Client: The target is signal peptidase I from Sphingomonas glacialis: MALSHGARIGRTFYIPSQSMLPTLEVNDRLAPLRFRATELRRGVVVVFKTQGEIRAARIAAIGGDTIEMQNGVVAINGKVADQRLVGIGPSFDGTASRMLEESFPGEQGSHRILDIEPGLFDSVAAVRVDAGKLFLLGDNRDRAADSRVSLQEMGVEQVRVGDVLGIVDSVYWSPTRSKIGRPIDDWDQRGVQ

The starting minibinder is: MDDENGYSIRPGGLAPMTDEEEIETFKDVVDLAEKALKDGNDEKFIEYAKAIIQVYKAYKERQ

Structure prediction before any mutation:
């Protein structure tokens, strides 16, 4: 029997930060979905609890994976993620960001990230993900305190599957009306009202 | 741009919606769905209907 994990109490949430740009923007409103453990795959966005708070981030690596990063490029088990420049994103402190389309090894489809400039965590020494844990990345790579960052520095390190509250596949409300009810990684929304 | 935190932007984390905020959001999405229906925009109607269902499921799980 497949056991359902995740948020069961009917909680909905809004996004308070820019850490998941361009995928989730401030004030996007979401209802995390129930999930089976097998649905926690590379590329999936999750809502999870950490240190008494609730956060959202994208699964980059799962238990048993070895993940590393060099100059913002992820490699998992020795396979390099695909990345390509797809446009210019918003500016941060006067610096225009680059919008990249990324696909992790084994990910079905792709997602978009922002790359602003070289940062402290663009390179991450190879680390093995513990069984039952996830290595998570924010889509705004230079503005997310995620698994690359220690708990003391407001990151999350590796996150237990048991702390995942749900999967995010769409937002039910957004300041960007065209996003409402669409898959979060569906970037072919041009021209739709 | 108001990025004061360098590499971490998560003061307070995700915030749970209040019942009032959910009701307000629900009404807004219903209005969008009704407009899509009136305009004959099937794709947008379906998208808004999915959003309405998500909020309603969350509401029912709390009952």
């Amino acid at each position: 029997m497949a056991l359902s994990h995740g948020a069961r109490i009917g909680r909905t949430f809004y996004i308070p930060s820019q850490s998941m740009l361009p995928t989730l923007e401030v004030n996007d409103r979401l209802a995390p979905l129930r999930f089976r453990a097998t649905e926690l795959r590379r590329g999936v966005v999750v809502v999870f609890k950490t240190q008494g708070e609730i956060r959202a981030a994208r699964i980059a690596a799962i238990g048993g994976d070895t993940i590393e990063m060099q100059n913002g490029v992820v490699a998992i088990n020795g396979k390099v993620a695909d990345q390509r420049l797809v446009g210019i994103g918003p500016s941060f402190d006067g610096t225009a960001s680059r919008m990249l389309e990324e696909s992790f090894p084994g990910e079905q489809g792709s997602h978009r990230i922002l790359d602003i400039e070289p940062g402290l965590f663009d390179s991450v020494a190879a680390v093995r993900v513990d069984a039952g844990k996830l290595f998570l990345l924010g889509d705004n790579r230079d503005r997310a305190a995620d698994s690359r960052v220690s708990l003391q520095e407001m990151g999350v390190e590796q996150v237990r599957v048991g702390d995942v509250l749900g999967i995010v596949d769409s937002v039910y409300w957004s300041p960007t009306r065209s996003k409402i009810g669409r898959p979060i990684d569906d970037w072919d929304q041009r021209g739709v009202q | 741009m108001d990025d004061e935190n360098g590499y971490s932007i998560r003061p307070g984390g995700l915030a749970p919606m209040t019942d009032e905020e959910e009701i307000e959001t629900f009404k807004d999405v219903v209005d969008l769905a009704e407009k899509a229906l009136k305009d004959g925009n099937d794709e947008k109607f379906i998208e808004y209907a999915k959003a309405i269902i998500q909020v309603y499921k969350a509401y029912k799980e709390r009952q």

Consultant: Every structure and outcome here comes from computational prediction rather than from measurement.

Client: Would E21I in the binder help or hurt the interaction with the target?

Consultant: It is predicted to hurt badly. Glu21, in the binder's first helix, only grazes target Arg29, yet with isoleucine there the binder cannot be placed reliably. Losing a negative charge near that arginine may matter, but so faint a contact does not explain so large a drop. The starting design remains the running best.

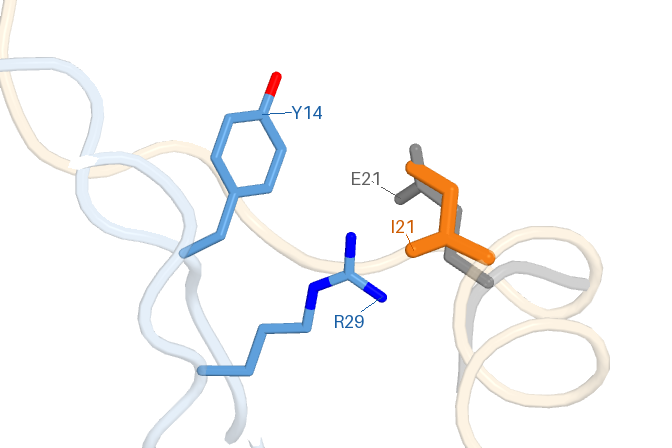
E21I is shown with the old side chain in gray, the new one in orange, and target Tyr14 and Arg29 in blue. Dashes in these pictures mark polar contacts in a single prediction; a bond that most other predictions lack is treated as absent in the text.

Client: Does R10K+A58E make this a weaker binder of the target?

Consultant: Yes, it is predicted to be weaker. Binder loop position 10 just brushes target Ser17 as either arginine or lysine. In the second helix, Glu58 rests against target Gly10 as alanine did, but the binder shifts and its Leu32 leaves target Arg177. A larger, charged side chain may fit poorly against that glycine, though neither substitution is tested alone. Both are dropped.

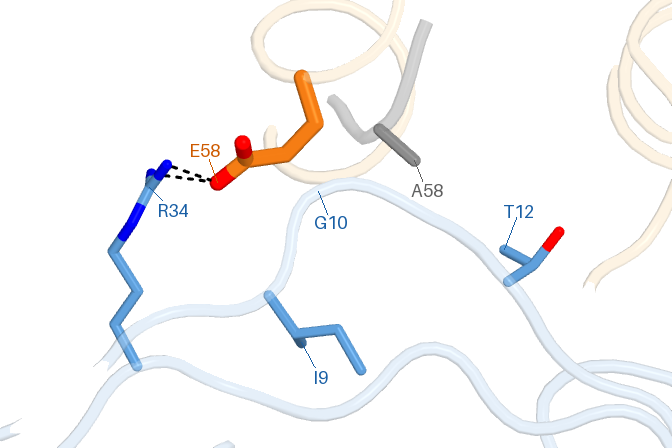
A58E is shown with target Ile9, Gly10, Thr12 and Arg34.

Client: In which direction does A15Y+L32W push binding?

Consultant: Nowhere; predicted binding stays about level. In the binder's loop, Tyr15 keeps alanine's backbone hydrogen bond to target Tyr14 and also reaches target Pro16. In the first helix, Trp32 meets target Arg177, as leucine did, plus Trp173 and Ile180. The added contact brings no net gain, so neither is kept.

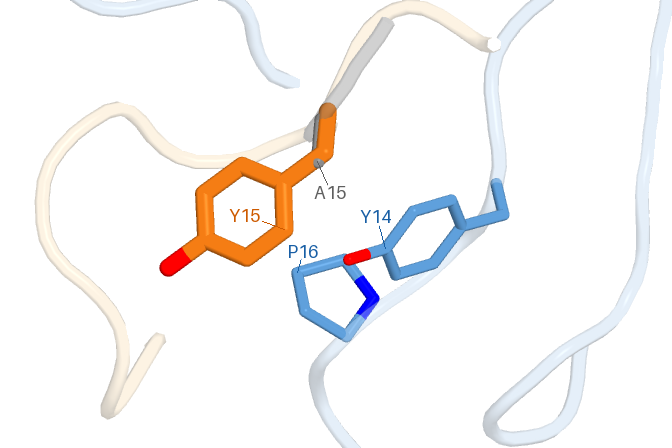
A15Y is shown with target Tyr14 and Pro16.

Client: What does P16E+V55L do to binding?

Consultant: It strengthens predicted binding. Binder Pro16 lies against target Phe13; glutamate keeps that contact and adds a salt bridge to target Arg11. In the second helix, Leu55 sits on target Tyr172 as valine did. The new charge pair is a plausible cause, but the larger leucine may contribute. This becomes the running best.

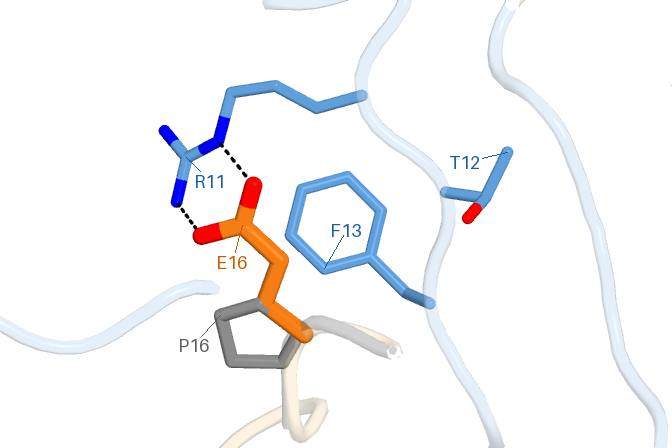
P16E is shown with target Arg11, Thr12 and Phe13.

Client: Is E16S+R62M tolerated without loss of affinity?

Consultant: No, predicted affinity falls. Binder Ser16 gives up the salt bridge to target Arg11 and only skims Phe13. Near the binder's end, Met62 touches target Arg8 and Arg11 but lacks arginine's hydrogen bond to the target's Gly10 backbone. Either lost polar interaction could be responsible, and the running best stands.

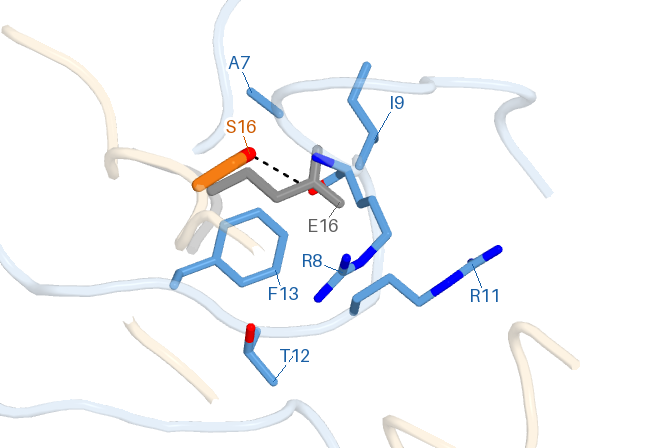
E16S is shown with target Ile9, Arg11, Thr12 and Phe13.

Client: Is L14V+E22K expected to enhance or reduce affinity?

Consultant: It is expected to reduce it sharply. Leu14, in the binder's loop, nestles among target Phe13, Ile15, Val47, Ile54, Arg55 and Ala56, and the shorter valine loses Ile15, Val47 and Ala56. In the first helix, Lys22 trades glutamate's hydrogen bond to target Thr12 for one to the Gly10 backbone, and the binder shifts. An underfilled hydrophobic pocket and a positive charge near an arginine-rich stretch may both cost something. Neither is kept.

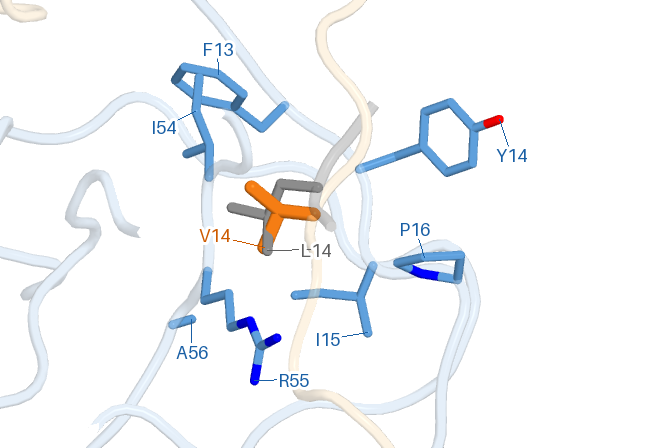
L14V is shown with target Phe13, Ile15, Ile54, Arg55 and Ala56.

Client: Would A58S+R62Q help or hurt the interaction?

Consultant: It would hurt, by prediction. Binder Ala58 sits snugly against target Gly10, whereas serine makes only glancing contacts. Binder Gln62 preserves arginine's hydrogen bond to that glycine's backbone. Looser packing at 58 is one possible reason, but the trial cannot separate it from the loss of arginine's length and charge. The running best is unchanged.

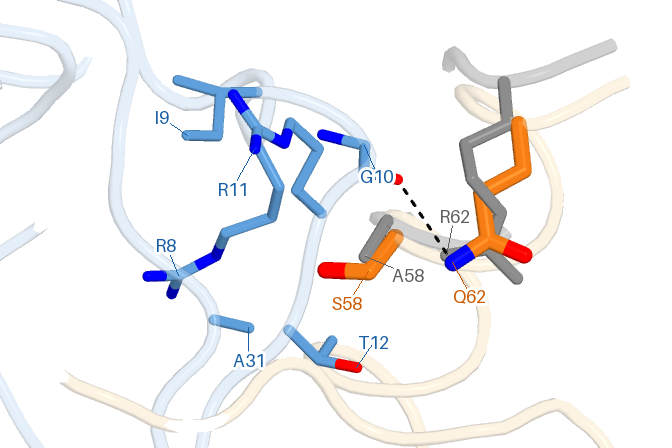
A58S and R62Q are shown with target Arg8, Gly10, Thr12 and Ala31.

Client: Does T25E+Y48V weaken the binder?

Consultant: Yes, predicted binding is far weaker. In the running best, binder Thr25 hydrogen-bonds to target Arg29 and lies against Tyr172 and Trp173, while binder Tyr48 leans on target Ile180. The variant yields no trustworthy arrangement of the complex. Glutamate may be too long and charged for that aromatic patch, and valine too short to replace tyrosine. Both are discarded.

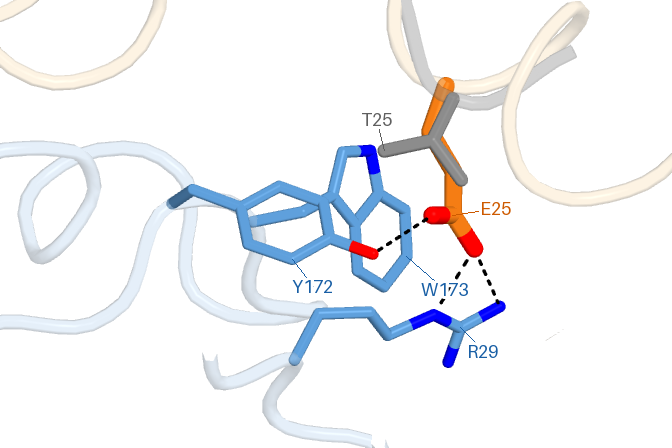
T25E is shown with target Arg29, Tyr172 and Trp173.

Client: In which direction does A15V+Q54M push binding?

Consultant: Upward, as modelled. Binder Val15 retains the backbone hydrogen bond to target Tyr14 and adds contact with target Pro16. Binder position 54 moves from target Ala31, as glutamine, to Ser170 and Tyr172, as methionine. The binder's Leu14 also picks up target Leu30. Valine suits an extended backbone and methionine suits aromatic neighbours, so either could help. Both enter the running best.

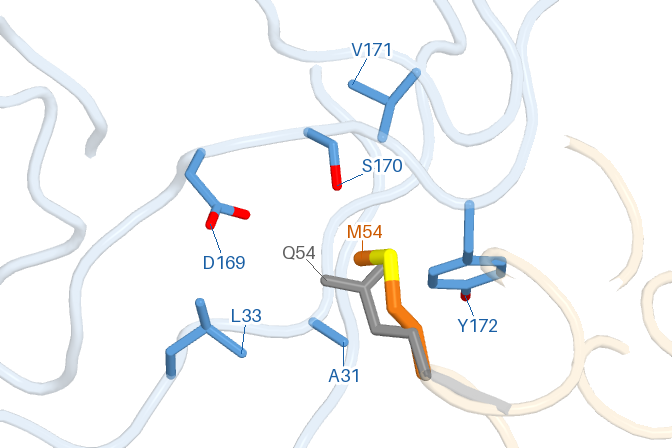
Q54M is shown with target Ala31, Ser170, Val171 and Tyr172.

Client: What does L14G+L55F do to binding?

Consultant: It greatly weakens computed binding. Binder Gly14 keeps the backbone hydrogen bond to target Ile54, but all of leucine's packing disappears and the binder shifts. Binder Phe55 still meets target Tyr172. The emptied pocket seems the likelier cause, although phenylalanine's bulk may add to it. Neither is carried forward.

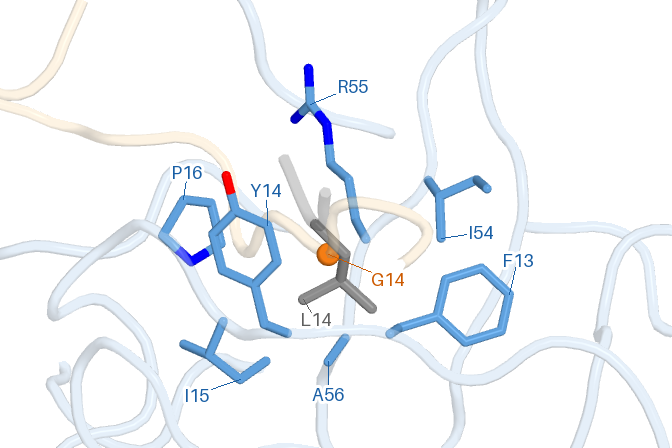
L14G is shown with target Phe13, Ile15, Ile54, Arg55 and Ala56.

Client: Is I9V tolerated without loss of affinity?

Consultant: Yes, with predicted affinity about unchanged. Neither side chain at this binder loop position holds a consistent target contact in this comparison. Neighbouring binder Arg10 loses a salt bridge to target Glu53, which suggests that pairing adds little. The running best keeps isoleucine.

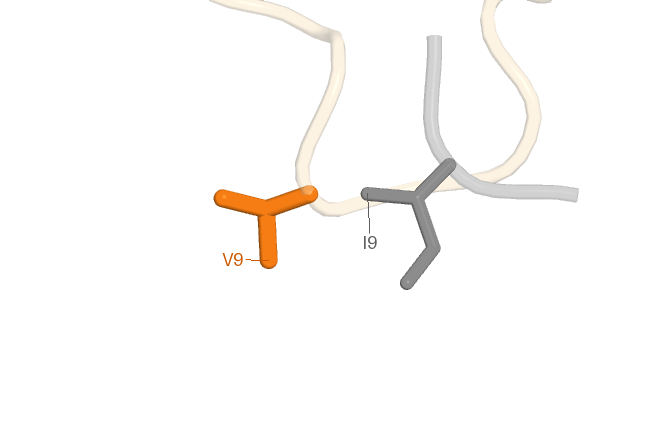
I9V is shown with the old binder laid onto the new pose and no target residue close enough to draw.

Client: Is M17E expected to enhance or reduce affinity?

Consultant: It is expected to reduce it severely. Met17, in the binder's loop, pairs its backbone with target Thr12 and tucks against Thr12, Phe13, Tyr14 and Arg29. With glutamate, the binder's placement becomes uncertain. Despite the nearby arginine, this partly aromatic site probably needs a nonpolar side chain. Methionine stays.

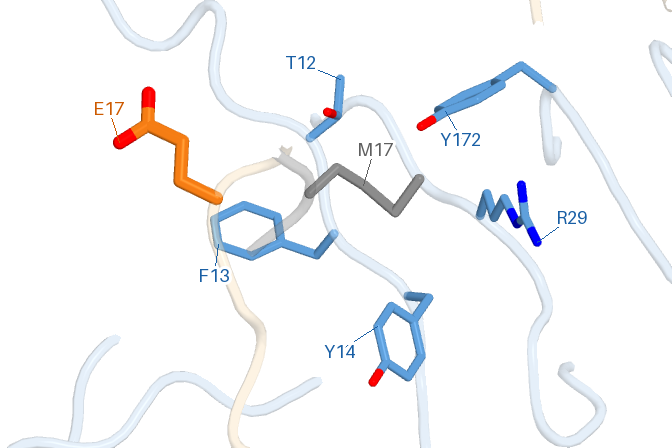
M17E is shown laid onto the earlier design's pose, with target Thr12, Phe13, Tyr14 and Arg29.

Client: Would L14D+E47W help or hurt the interaction?

Consultant: It is predicted to hurt. Binder Asp14 abandons the pocket that leucine fills, loses the backbone bond to target Ile54 and merely grazes target Tyr14, as fits the cost of burying a charge. Binder Trp47 exchanges glutamate's salt bridge to target Arg182 for packing along Gly181, Arg182 and Pro183. The binder shifts, bringing its Val15 onto target Phe13 and Ile54, which may partly compensate. The running best stands.

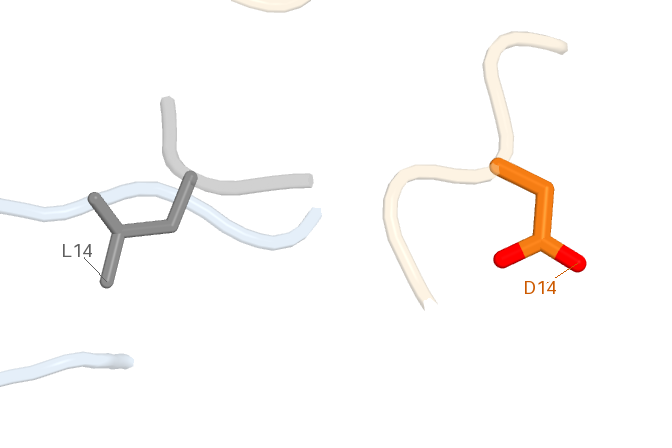
L14D is shown with the old binder laid onto the new pose and no target residue near enough to draw.

Client: Does K57E make this a weaker binder?

Consultant: No, it is predicted to be a stronger one. Lys57, in the binder's second helix, has no lasting target contact, whereas glutamate lies against target Arg8 and forms a salt bridge with it. Binder Glu61 also gains a hydrogen bond to the target's Gly6 backbone and contact with target Ile9. Reversing the charge probably helps secure this target loop. Glu57 joins the running best.

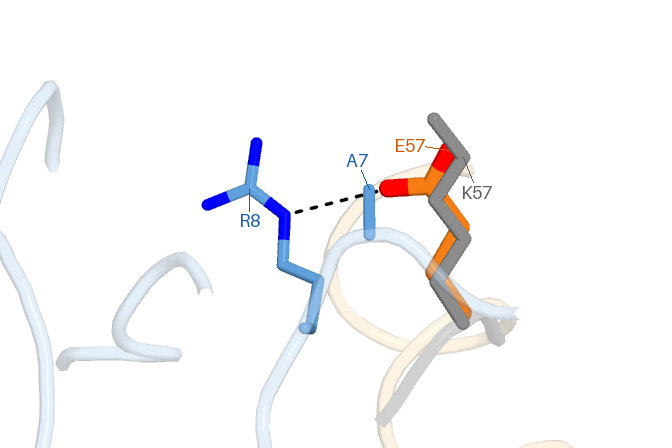
K57E is shown with target Ala7 and Arg8.

Client: In which direction does L14D+E57K push binding?

Consultant: Steeply downward, in the prediction. Binder Asp14 again forfeits leucine's pocket, and Lys57 undoes the salt bridge to target Arg8. The binder shifts, and its Met54 and Glu61 lose contacts with that target loop. Both substitutions probably contribute, given the earlier trials, and neither is kept.

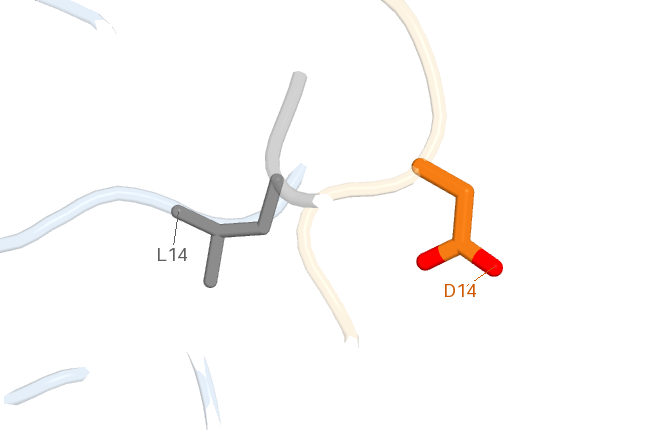
L14D is shown with the old binder superimposed on the new pose and no target residue within drawing range.

Client: Which design is best overall?

Consultant: The one carrying A15V+P16E+Q54M+V55L+K57E. It is predicted to bind far better than the start, with a confidently modelled interface. Its sequence is: MDDENGYSIRPGGLVEMTDEEEIETFKDVVDLAEKALKDGNDEKFIEYAKAIIMLYEAYKERQ

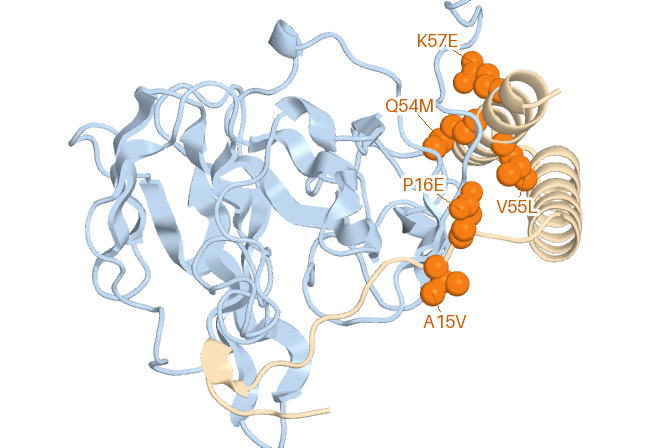
The whole final complex is shown with the target in pale blue, the binder in pale orange and the side chains that differ from the start as orange spheres.

Client: What does this target want from a binder?

Consultant: The predictions favor a binder loop that pairs its backbone with the target and supplies nonpolar anchors: Leu14 in the pocket around target Phe13, Ile15 and Ile54, and Met17 against target Phe13 and Tyr14. They also favor well-placed acidic side chains, most clearly binder Glu57 facing target Arg8, and probably binder Glu16 facing target Arg11. The binder's Val15, on target Tyr14, and its Met54 and Leu55, on target Tyr172, supply moderate hydrophobic bulk, though each is favored only as part of a pair.

On the binder's helices, the predictions support keeping Glu21, for unclear reasons. Paired trials more tentatively support hydrogen-bonding Glu22, Thr25 and Arg62, aromatic Tyr48 and small Ala58. They disfavor shrinking or charging binder position 14, putting an acid at 17 or a positive charge at 57, and they show no net reward for large aromatics at 15 and 32 together.